Designing a nanobody against a DUF3877 family protein

The target is a DUF3877 family protein from Butyricicoccus, shown here as a sequence that may be one domain of it: MNYEALTQNLIGMVKESQIKLGYTKTPIHLYFPAQAICHLLDTQASPAQLEQILADFSQSVRDVLGTLTISVKDEMFCITVPEKGVEYVHDNVETSGFLEEFIACMSKPERTIEDITAVFRKYSDQVVVQTPNSNTDEFDYLIYFADGKPDAYRYCIHDEMGQLIYHRFTQKEFETFGF

The binder is a nanobody, numbered sequentially along the chain, and its starting sequence is: EVQLVESGGGLVQAGDSLRLSCTASGRLSSDRADAWFRQAPGKEREFVSVIFSEYGFTDYADSVRGRFSISADSAKNTVYLQMNSLKPEDTAVYYCAVMNLYGGSFSISHKDDFHWGQGTQVTVSS

Predicted complex (target, then binder):
């Protein structure tokens, strides 16, 4: 199973949260639909099977992220990264600066898609910007770095008349969800 | 535009109960997180509770676990926070918040990731 993909996604989500909220030494709760975990691990498993898989995964990352806490109901999982893992990410995970600048841009009032795209283009000449087909009403723009540098996430942006919201997905999550 | 309207706040005594409501309208996915946050004077806005109705999953901050209960009525696009055994330290403005999930994984944040309501004041006297 692809433990590395799940590990990198957990680290990425913790770093994203630290940039948005500032760093504190408190556990971080990360929420995953069962299907998203399956896609990251490149496996097909029931929620009951995923509980055992995640217990095994937690052991594999214990020295780096600490003891993960797993809770589940039906098809939703909460993975809690403890203080050790939160501190590890803060102290050891470096960024290109792109995510900080992107989040800062997204939080400003009257932000346009052109402003956001300019942030991407500051960090790469390999930027893809797409407006999804009208049949997909889940987001208004898709932006990503074609070569995965400085990151490999797919950024889905929802624009409600000047209020921008984003969700980013790993390439595996995005390709599997049929966007 | 997503619009959120909270109601049900007020002044109560310690040990009392209150039920907050949040009615949502606009461009909402059934696959979403509905949450309550609160902000006491001079403090940061803090997470209280979340419900992922599509999955039947609920979660709570440790300070309210066992006392507060979140629920949803999908037919009315309304989320409730039942607050029992209220304490003076529960005094705050309570905000409802909504984030569309789009089928992916994410962390809950109090920044621009949510659509926010205007808030309703809850005051608990000793």
């Amino acid at each position: 199973m692809n433990y590395e993909a799940l590990t990198q996604n957990l680290i990425g989500m913790v770093k994203e949260s630290q940039i948005k909220l500032g760093y504190t030494k408190t556990p971080i709760h990360l929420y995953f639909p069962a299907q998203a975990i399956c896609h990251l691990l490149d496996t097909q498993a029931s929620p009951a099977q995923l509980e055992q898989i995640l217990a095994d995964f937690s052991q594999s990352v214990r020295d780096v992220l600490g003891t993960l806490t797993i809770s589940v109901k039906d098809e939703m999982f909460c993975i809690t990264v403890p203080e050790k893992g939160v501190e590890y990410v803060h102290d050891n995970v470096e960024t290109s600066g792109f995510l900080e600048e992107f989040i800062a841009c997204m939080s400003k009032p009257e932000r346009t898609i052109e402003d956001i795209t300019a942030v991407f283009r500051k960090y790469s000449d390999q930027v893809v910007v797409q407006t999804p087909n009208s049949n997909t009403d889940e987001f208004d723009y898709l932006i990503y770095f074609a070569d995965g540098k400085p990151d490999a996430y797919r950024y889905c942006i929802h624009d409600e008349m000047g209020q921008l919201i984003y969700h980013r997905f790993t390439q595996k999550e995005f390709e599997t969800f049929g966007f | 535009e997503v619009q959120l309207v909270e109601s049900g706040g007020g002044l109560v005594q310690a040990g009392d109960s209150l039920r907050l409501s949040c009615t949502a309208s606009g461009r909402l996915s059934s696959d979403r997180a509905d949450a309550w946050f609160r902000q006491a004077p001079g403090k940061e806005r803090e997470f209280v509770s979340v419900i992922f109705s599509e999955y039947g999953f609920t979660d709570y901050a440790d300070s309210v676990r066992g006392r507060f209960s979140i629920s949803a009525d999908s037919a009315k696009n309304t989320v409730y926070l039942q607050m029992n055994s209220l304490k003076p330290e529960d005094t705050a403005v309570y905000y409802c918040a909504v984030m569309n999930l789009y089928g992916g994984s994410f962390s809950i944040s109090h920044k621009d990731d949510f659509h926010w309501g205007q808030g309703t004041q809850v005051t608990v006297s000793s």

Structures and binding outcomes alike are computed here, not measured, so whether any of these designs really binds is unknown.

What happens when two CDR2 aromatics of the starting design are replaced together, in the mutant Y55H + F57I?

The pair is expected to reduce affinity greatly, so the starting design remains the best design so far. In it, the binder's Tyr55 packs against the target's Pro33, Glu75 and Met76, while Phe57 packs against Tyr31, Val72, Lys73, Met76 and Cys78. The mutant's complex is not modelled reliably enough to read new contacts. Both changes shrink an aromatic side chain, which may cost packing, but the pair cannot show which one matters more.

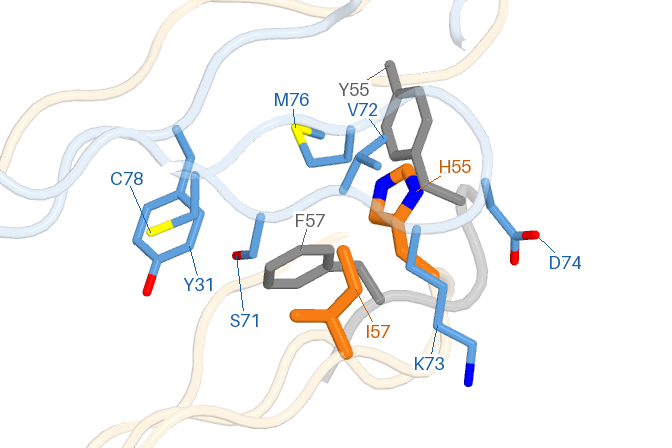
Close-up of Y55H + F57I, with the old side chains gray, the new ones orange and the target's residues, including Tyr31, Val72, Lys73 and Met76, blue. In every panel, a dashed line is a polar contact in that particular model; the text goes by what most predictions agree on, which may be fewer bonds.

Can another CDR2 aromatic take a hydroxyl group, as in F52Y?

This mutant, too, is expected to reduce affinity by a large margin, and the change is dropped. The binder's Phe52 packs on the target's Tyr31 and Met76. With tyrosine there, the model gives no dependable placement, so the new contacts are unknown. The added hydroxyl is the only chemical difference, and a plausible reading is that this largely nonpolar contact accommodates a polar group poorly.

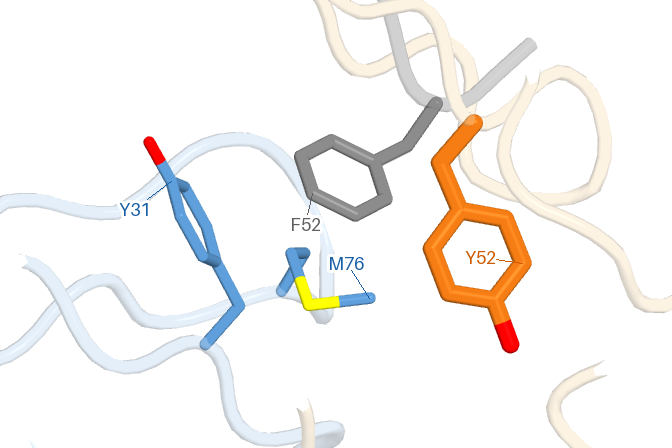
Close-up of F52Y beside the target's Tyr31 and Met76.

What does a longer polar side chain do in CDR3, in the mutant S107N?

Predicted affinity stays about the same, and Ser107 is kept. That serine only grazes the target's Met13, His29 and Leu30. Asn107 reaches further: it hydrogen-bonds to the target's Ser17 and packs on Leu30, and the binder's His110 also gains a hydrogen bond to Ser17. These contacts look like gains, yet they bring no predicted benefit, and the contacts alone don't say why.

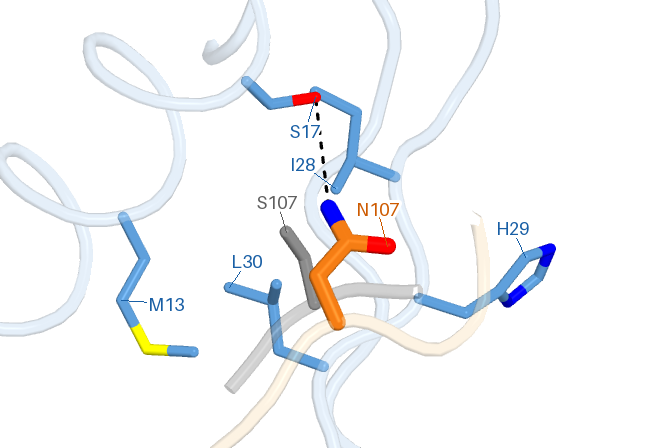
Close-up of S107N with the target's Met13, Ser17, Ile28, His29 and Leu30.

Would an aromatic ring serve better than an acid at the end of CDR2, as in D59F?

Here the model expects a large reduction in affinity, so Asp59 stays. In the best design so far, this aspartate hydrogen-bonds to the target's Tyr31. The mutant's pose is too uncertain to show what Phe59 would touch. Phenylalanine's side chain cannot form that hydrogen bond, and losing it may be part of the cost.

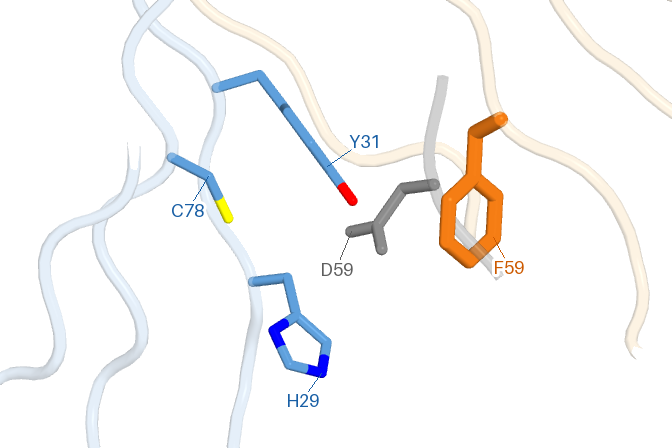
Close-up of D59F near the target's His29, Tyr31 and Cys78.

What if Tyr55, in CDR2, becomes a small acid instead, in the mutant Y55D?

The change is expected to reduce affinity, and it is not carried forward. Tyr55 packs on the target's Pro33, Glu75 and Met76, whereas Asp55 makes only light contact with Lys73, Asp74, Glu75 and Met76. Nearby, the binder's Phe57 loses its packing on Val72 and Cys78, while Glu1 gains packing on the target's Met161. The likely reason is that a short, charged side chain cannot replace the packing surface of an aromatic ring.

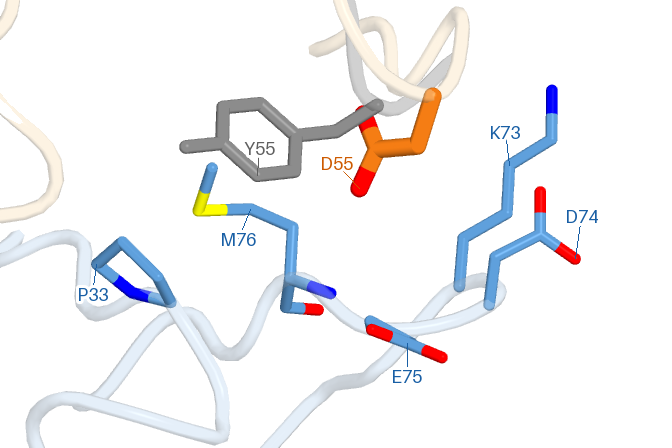
Close-up of Y55D with the target's Pro33, Lys73, Asp74, Glu75 and Met76.

How does CDR3 respond when a small polar residue becomes greasy, as in S105L?

It makes little difference to predicted affinity, and the best design so far keeps its serine. Ser105 packs on the target's Phe32 and hydrogen-bonds to Glu173. Leu105 gives up the hydrogen bond but packs on both Met13 and Phe32. The added nonpolar contact may roughly offset the lost polar one.

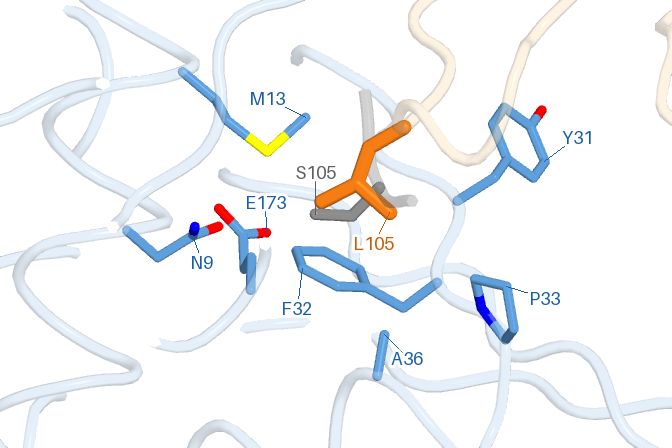
Close-up of S105L with the target's Asn9, Met13, Phe32, Glu173 and neighboring residues.

What do two changes in CDR3 do together, in the mutant S109D + F114Y?

The pair is expected to enhance affinity, and both changes are carried forward in a new best design so far. Neither new side chain accounts for this by itself: position 109 touches the target's Leu21 lightly before and after, and Tyr114 gains only light contact with Ile165. Elsewhere on the binder, Ser105 gains a hydrogen bond to Asn9, Phe106 packs on Met76 and His110 hydrogen-bonds to Ser17, while Phe57 loses its packing on Cys78. The neighbors' gains may explain the benefit, but credit cannot be divided between the two changes.

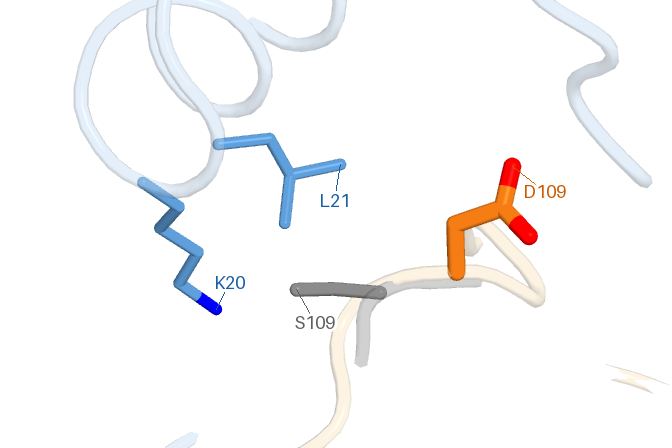
Close-up of S109D with the target's Lys20 and Leu21.

Is a larger aromatic welcome in the middle of CDR3, as in F106W?

No: the mutant is expected to reduce affinity greatly, and Phe106 stays. Phe106 packs on the target's Tyr31 and Met76 and shares a backbone-to-backbone hydrogen bond with Tyr31. Trp106 retains packing on Tyr31 but loses the other two contacts. Away from the change, the binder's Arg27 loses a salt bridge with Glu160, and His110 its packing on Leu21. Tryptophan's extra bulk may be too much for this site.

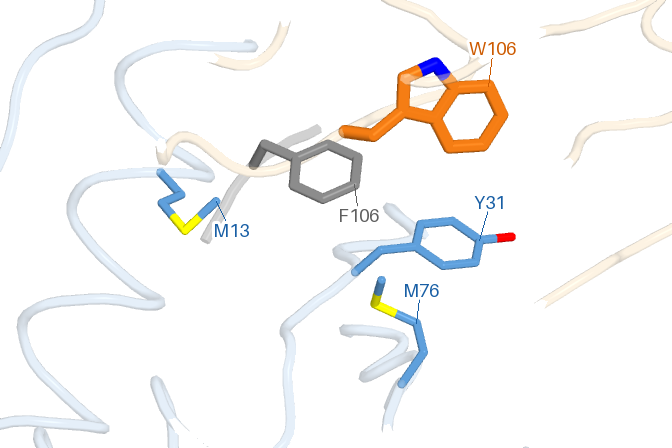
Close-up of F106W with the target's Met13, Tyr31 and Met76.

What happens when the smallest residue in CDR3 gives way to a large one, in G104Y?

Affinity is expected to be reduced, and Gly104 is retained. The glycine lightly touches the target's Tyr31, Pro33, Phe169 and Glu173. Tyr104 packs more fully, on Ala36, Phe169 and Glu173, but its neighbors lose out: Ser105 loses its backbone hydrogen bond to Glu173, and Phe106 its packing on Met76. The bulky side chain probably gains contact at its neighbors' expense.

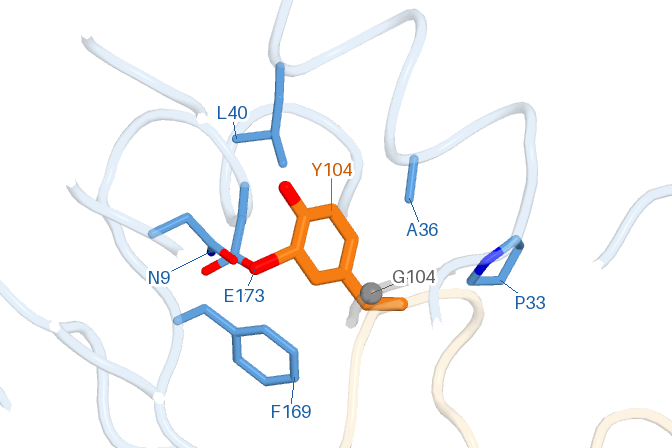
Close-up of G104Y with the target's Pro33, Ala36, Phe169, Glu173 and neighboring residues.

What if a charged residue late in CDR3 becomes aromatic, as in D113F?

This change is expected to enhance affinity greatly, and it joins the best design so far. That is surprising from the local contacts. Asp113 forms a salt bridge with the target's Lys20 and packs on His167, while Phe113 only brushes Ile165. The binder's Arg27 also loses its packing on Asp137 and its salt bridges with Asp140 and Glu160. In CDR2, however, Phe57 regains packing on Cys78, and Asp59 gains a hydrogen bond to His29 and packing on Tyr31. Those gains may contribute, but the contacts do not fully explain so large a predicted effect.

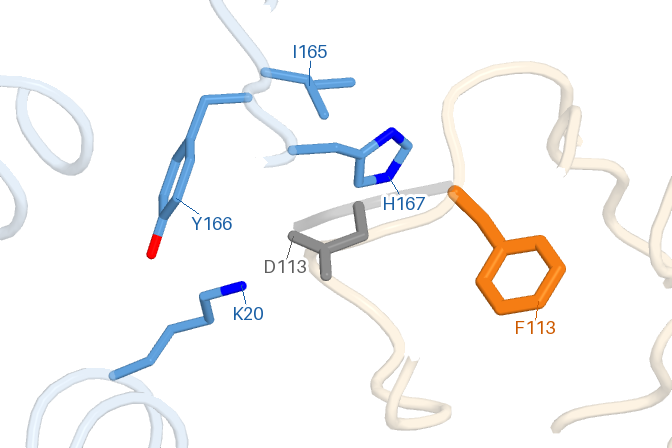
Close-up of D113F with the target's Lys20, Ile165, Tyr166 and His167.

Can a nonpolar residue stand in for a polar one near the start of CDR3, in N100L?

The swap is expected to reduce affinity, so Asn100 remains. It hydrogen-bonds to the target's Glu138 and packs against it, whereas Leu100 makes no steady contact with the target. The binder's Asp59 also loses its hydrogen bond to His29. Leucine's side chain cannot hydrogen-bond to the glutamate, which is a simple likely reason for the decline.

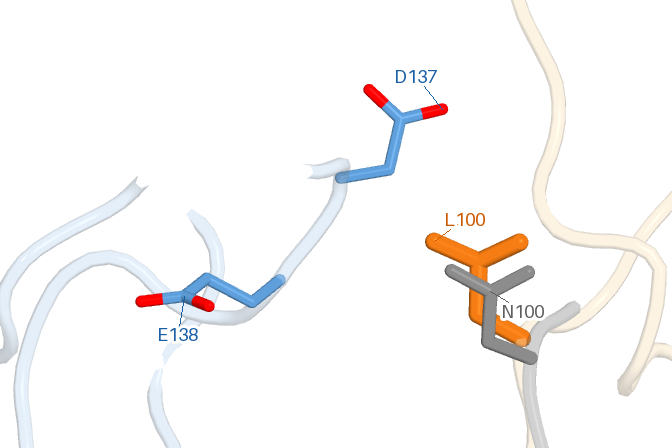
Close-up of N100L with the target's Asp137 and Glu138.

Do larger side chains help at two nearby CDR3 serines, in the mutant S105R + S107T?

Together they are expected to reduce affinity, and neither is kept. Ser105 packs on the target's Met13 and Phe32 and hydrogen-bonds to Glu173 through both its backbone and its side chain. Arg105 makes a longer list of contacts: a salt bridge with Glu173, hydrogen bonds to Asn9 and the backbone of Arg168, and packing on Met13, Phe32 and Glu173. Thr107, like Ser107, touches the target only lightly. The contacts do not explain the decline, and the pair does not reveal which change causes it.

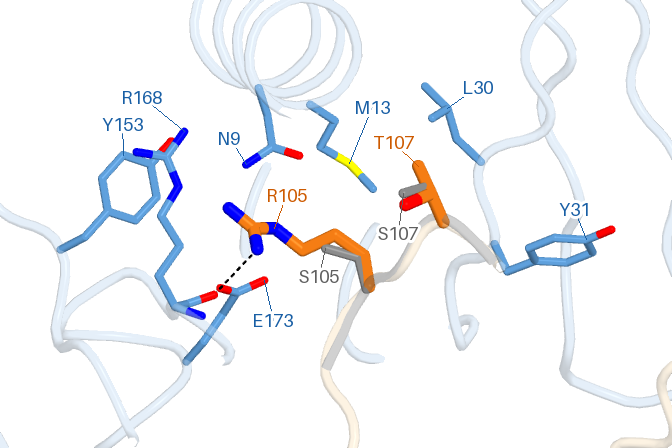
Close-up of S105R + S107T with the target's Asn9, Met13, Leu30, Arg168, Glu173 and neighboring residues.

What does proline do at position 107 in CDR3, as in S107P?

It is expected to reduce affinity greatly, and the serine stays. Both Ser107 and Pro107 lightly touch the target's Met13, His29 and Leu30, so the direct contacts barely differ. The one recorded loss is elsewhere, where the binder's Asp59 no longer hydrogen-bonds to His29. Proline restricts the backbone, so it may disturb the loop's shape.

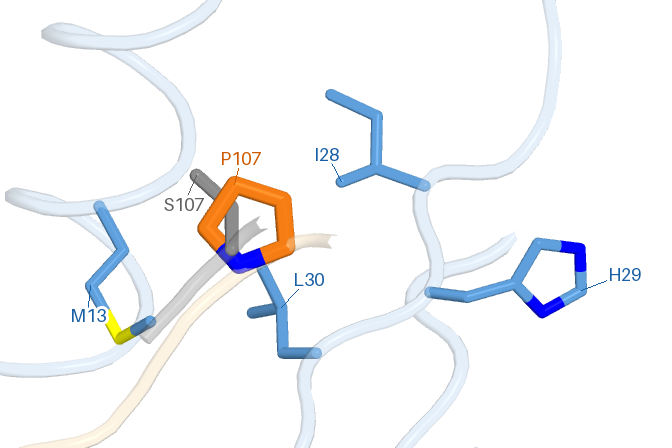
Close-up of S107P with the target's Met13, Ile28, His29 and Leu30.

Does position 106, in CDR3, accept a hydroxyl on its existing ring, in F106Y?

Yes: the mutant is expected to enhance affinity, and Tyr106 is carried forward in the best design so far. The backbone-to-backbone hydrogen bond with the target's Tyr31 survives, and the new side chain packs on Phe169. Elsewhere, the binder's Tyr55 packs on Asp74, Ser105 hydrogen-bonds to Asn9, and Asp109 forms a salt bridge with Lys20. Tyrosine keeps the aromatic ring without tryptophan's bulk, which may be why it suits this position.

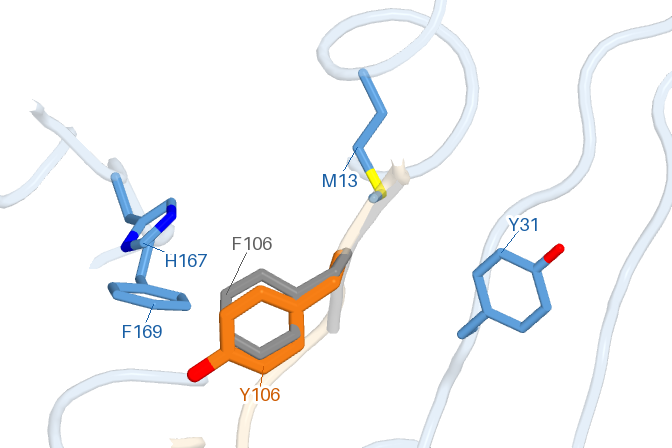
Close-up of F106Y with the target's Met13, Tyr31, His167 and Phe169.

How much does the charge at position 109 matter, in the CDR3 mutant D109N?

Apparently little, since predicted affinity is about the same; the aspartate is kept. Asp109 forms a salt bridge with the target's Lys20 and packs on Leu21. Asn109 keeps only the packing on Leu21. In this design the binder's Asp112 also forms a salt bridge with Lys20, which may soften the loss.

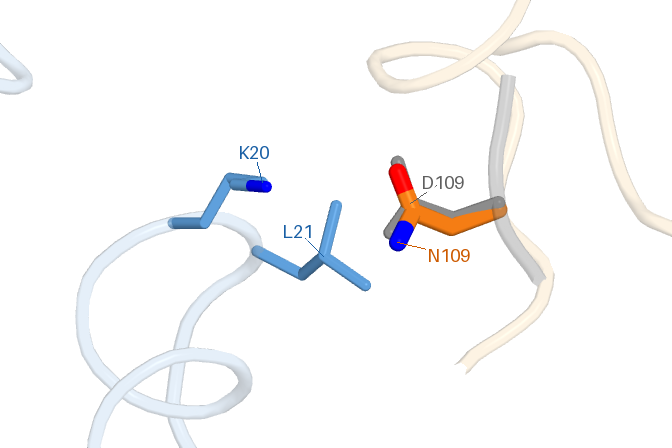
Close-up of D109N with the target's Lys20 and Leu21.

What follows from trimming one side chain in CDR1 and another in CDR3, in S29A + Y102V?

There is no clear shift in predicted affinity, and the best design so far is unchanged. Position 29 has no steady target contact before or after. Tyr102 packs on the target's Glu138, Phe139, Phe169 and Phe177 and hydrogen-bonds to His158. Val102 loses the hydrogen bond and the contact with Phe139 but still packs on the other three. That remaining packing may be enough, although the two changes are not tested apart.

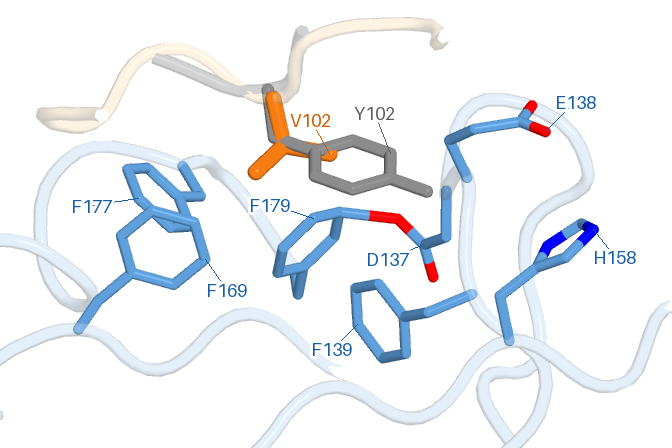
Close-up of Y102V with the target's Glu138, Phe139, His158, Phe169, Phe177 and neighboring residues.

Can an aromatic side chain be given up in CDR2 and another added in CDR3, as in F57T + S105F?

The exchange is expected to reduce affinity greatly, and neither change is adopted. Phe57 packs on the target's Tyr31, Val72, Lys73, Met76 and Cys78. Thr57 packs only on Lys73 and Met76, though it hydrogen-bonds to the backbone of Lys73. Phe105 gains broad packing, including on Ala36, Ile37 and Leu40, but loses Ser105's hydrogen bonds to Asn9 and Glu173. The binder's Asp59 also loses its hydrogen bond to His29, and Asp109 its salt bridge with Lys20, while His115 gains a hydrogen bond to Glu160. Lost aromatic packing at position 57 may matter, but the pair leaves the blame undivided.

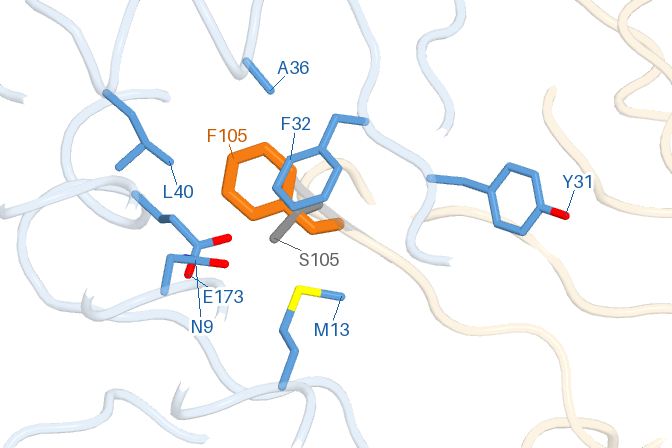
Close-up of S105F with the target's Asn9, Met13, Phe32, Ala36, Leu40, Glu173 and neighboring residues.

Does adding a small hydroxyl-bearing side chain to CDR2 matter, in G56S?

Hardly: predicted affinity is about the same, and Gly56 is retained. Glycine and serine both touch the target's Lys73 only lightly. The binder's Tyr102 gains packing on Cys156, without a clear predicted benefit. A small side chain seems to be tolerated here because it changes so little.

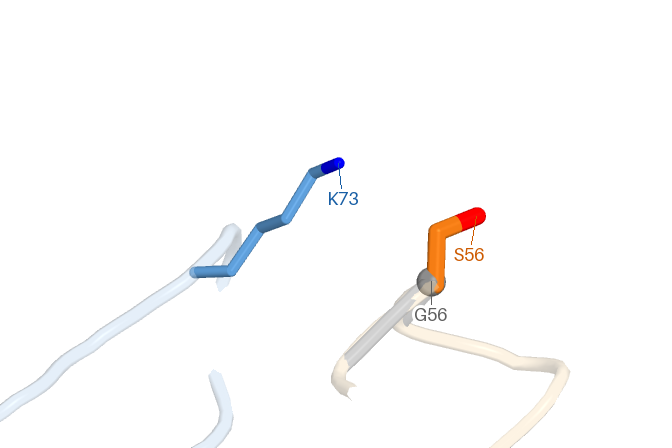
Close-up of G56S with the target's Lys73.

Which design comes out best overall? It is the one carrying S109D + F114Y + D113F + F106Y, and it is expected to enhance affinity greatly over the starting design. Its sequence is: EVQLVESGGGLVQAGDSLRLSCTASGRLSSDRADAWFRQAPGKEREFVSVIFSEYGFTDYADSVRGRFSISADSAKNTVYLQMNSLKPEDTAVYYCAVMNLYGGSYSIDHKDFYHWGQGTQVTVSS

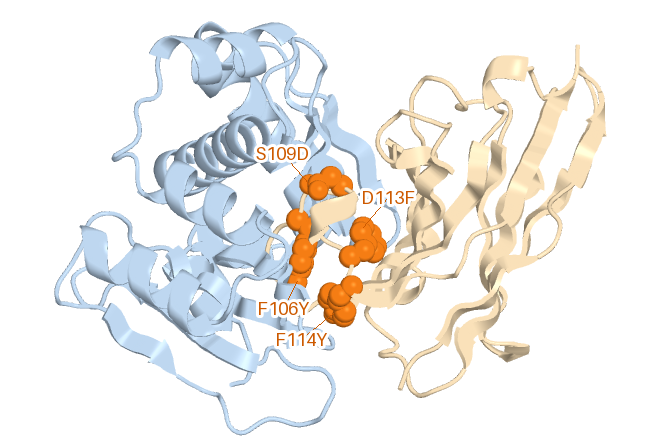
The whole final complex, with the target pale blue, the binder pale orange and the side chains that differ from the start shown as orange spheres.

What, then, does this target want from a binder? The predictions favor an aromatic CDR2 surface against the target's Tyr31, Lys73, Asp74, Glu75, Met76 and Cys78. Phe52 should stay phenylalanine, since even tyrosine is disfavored. Tyr55 is preferred to aspartate, and Phe57 also looks worth keeping, though its replacements were tried only in pairs. Asp59 should keep its acid, which can hydrogen-bond to Tyr31 and His29.

In CDR3, the predictions favor tyrosine at 106, with phenylalanine next and tryptophan to be avoided. Asn100 suits Glu138 better than leucine does, and Gly104 should stay small. At 105, serine and leucine are predicted to be similar; arginine and phenylalanine appear only in losing pairs, so their own effects are unsettled. At 107, serine or asparagine is acceptable, but proline is best avoided.

Phe113 is strongly favored over aspartate, even though its direct contacts do not show why. Asp109 and Tyr114 arrived together in a favorable pair, so their separate value is uncertain, and asparagine does about as well as aspartate at 109. Serine is tolerated at 56, and valine at 102 when paired with S29A. The broader lesson is that a longer list of contacts does not guarantee better predicted affinity: a new side chain must also leave its neighbors' contacts intact.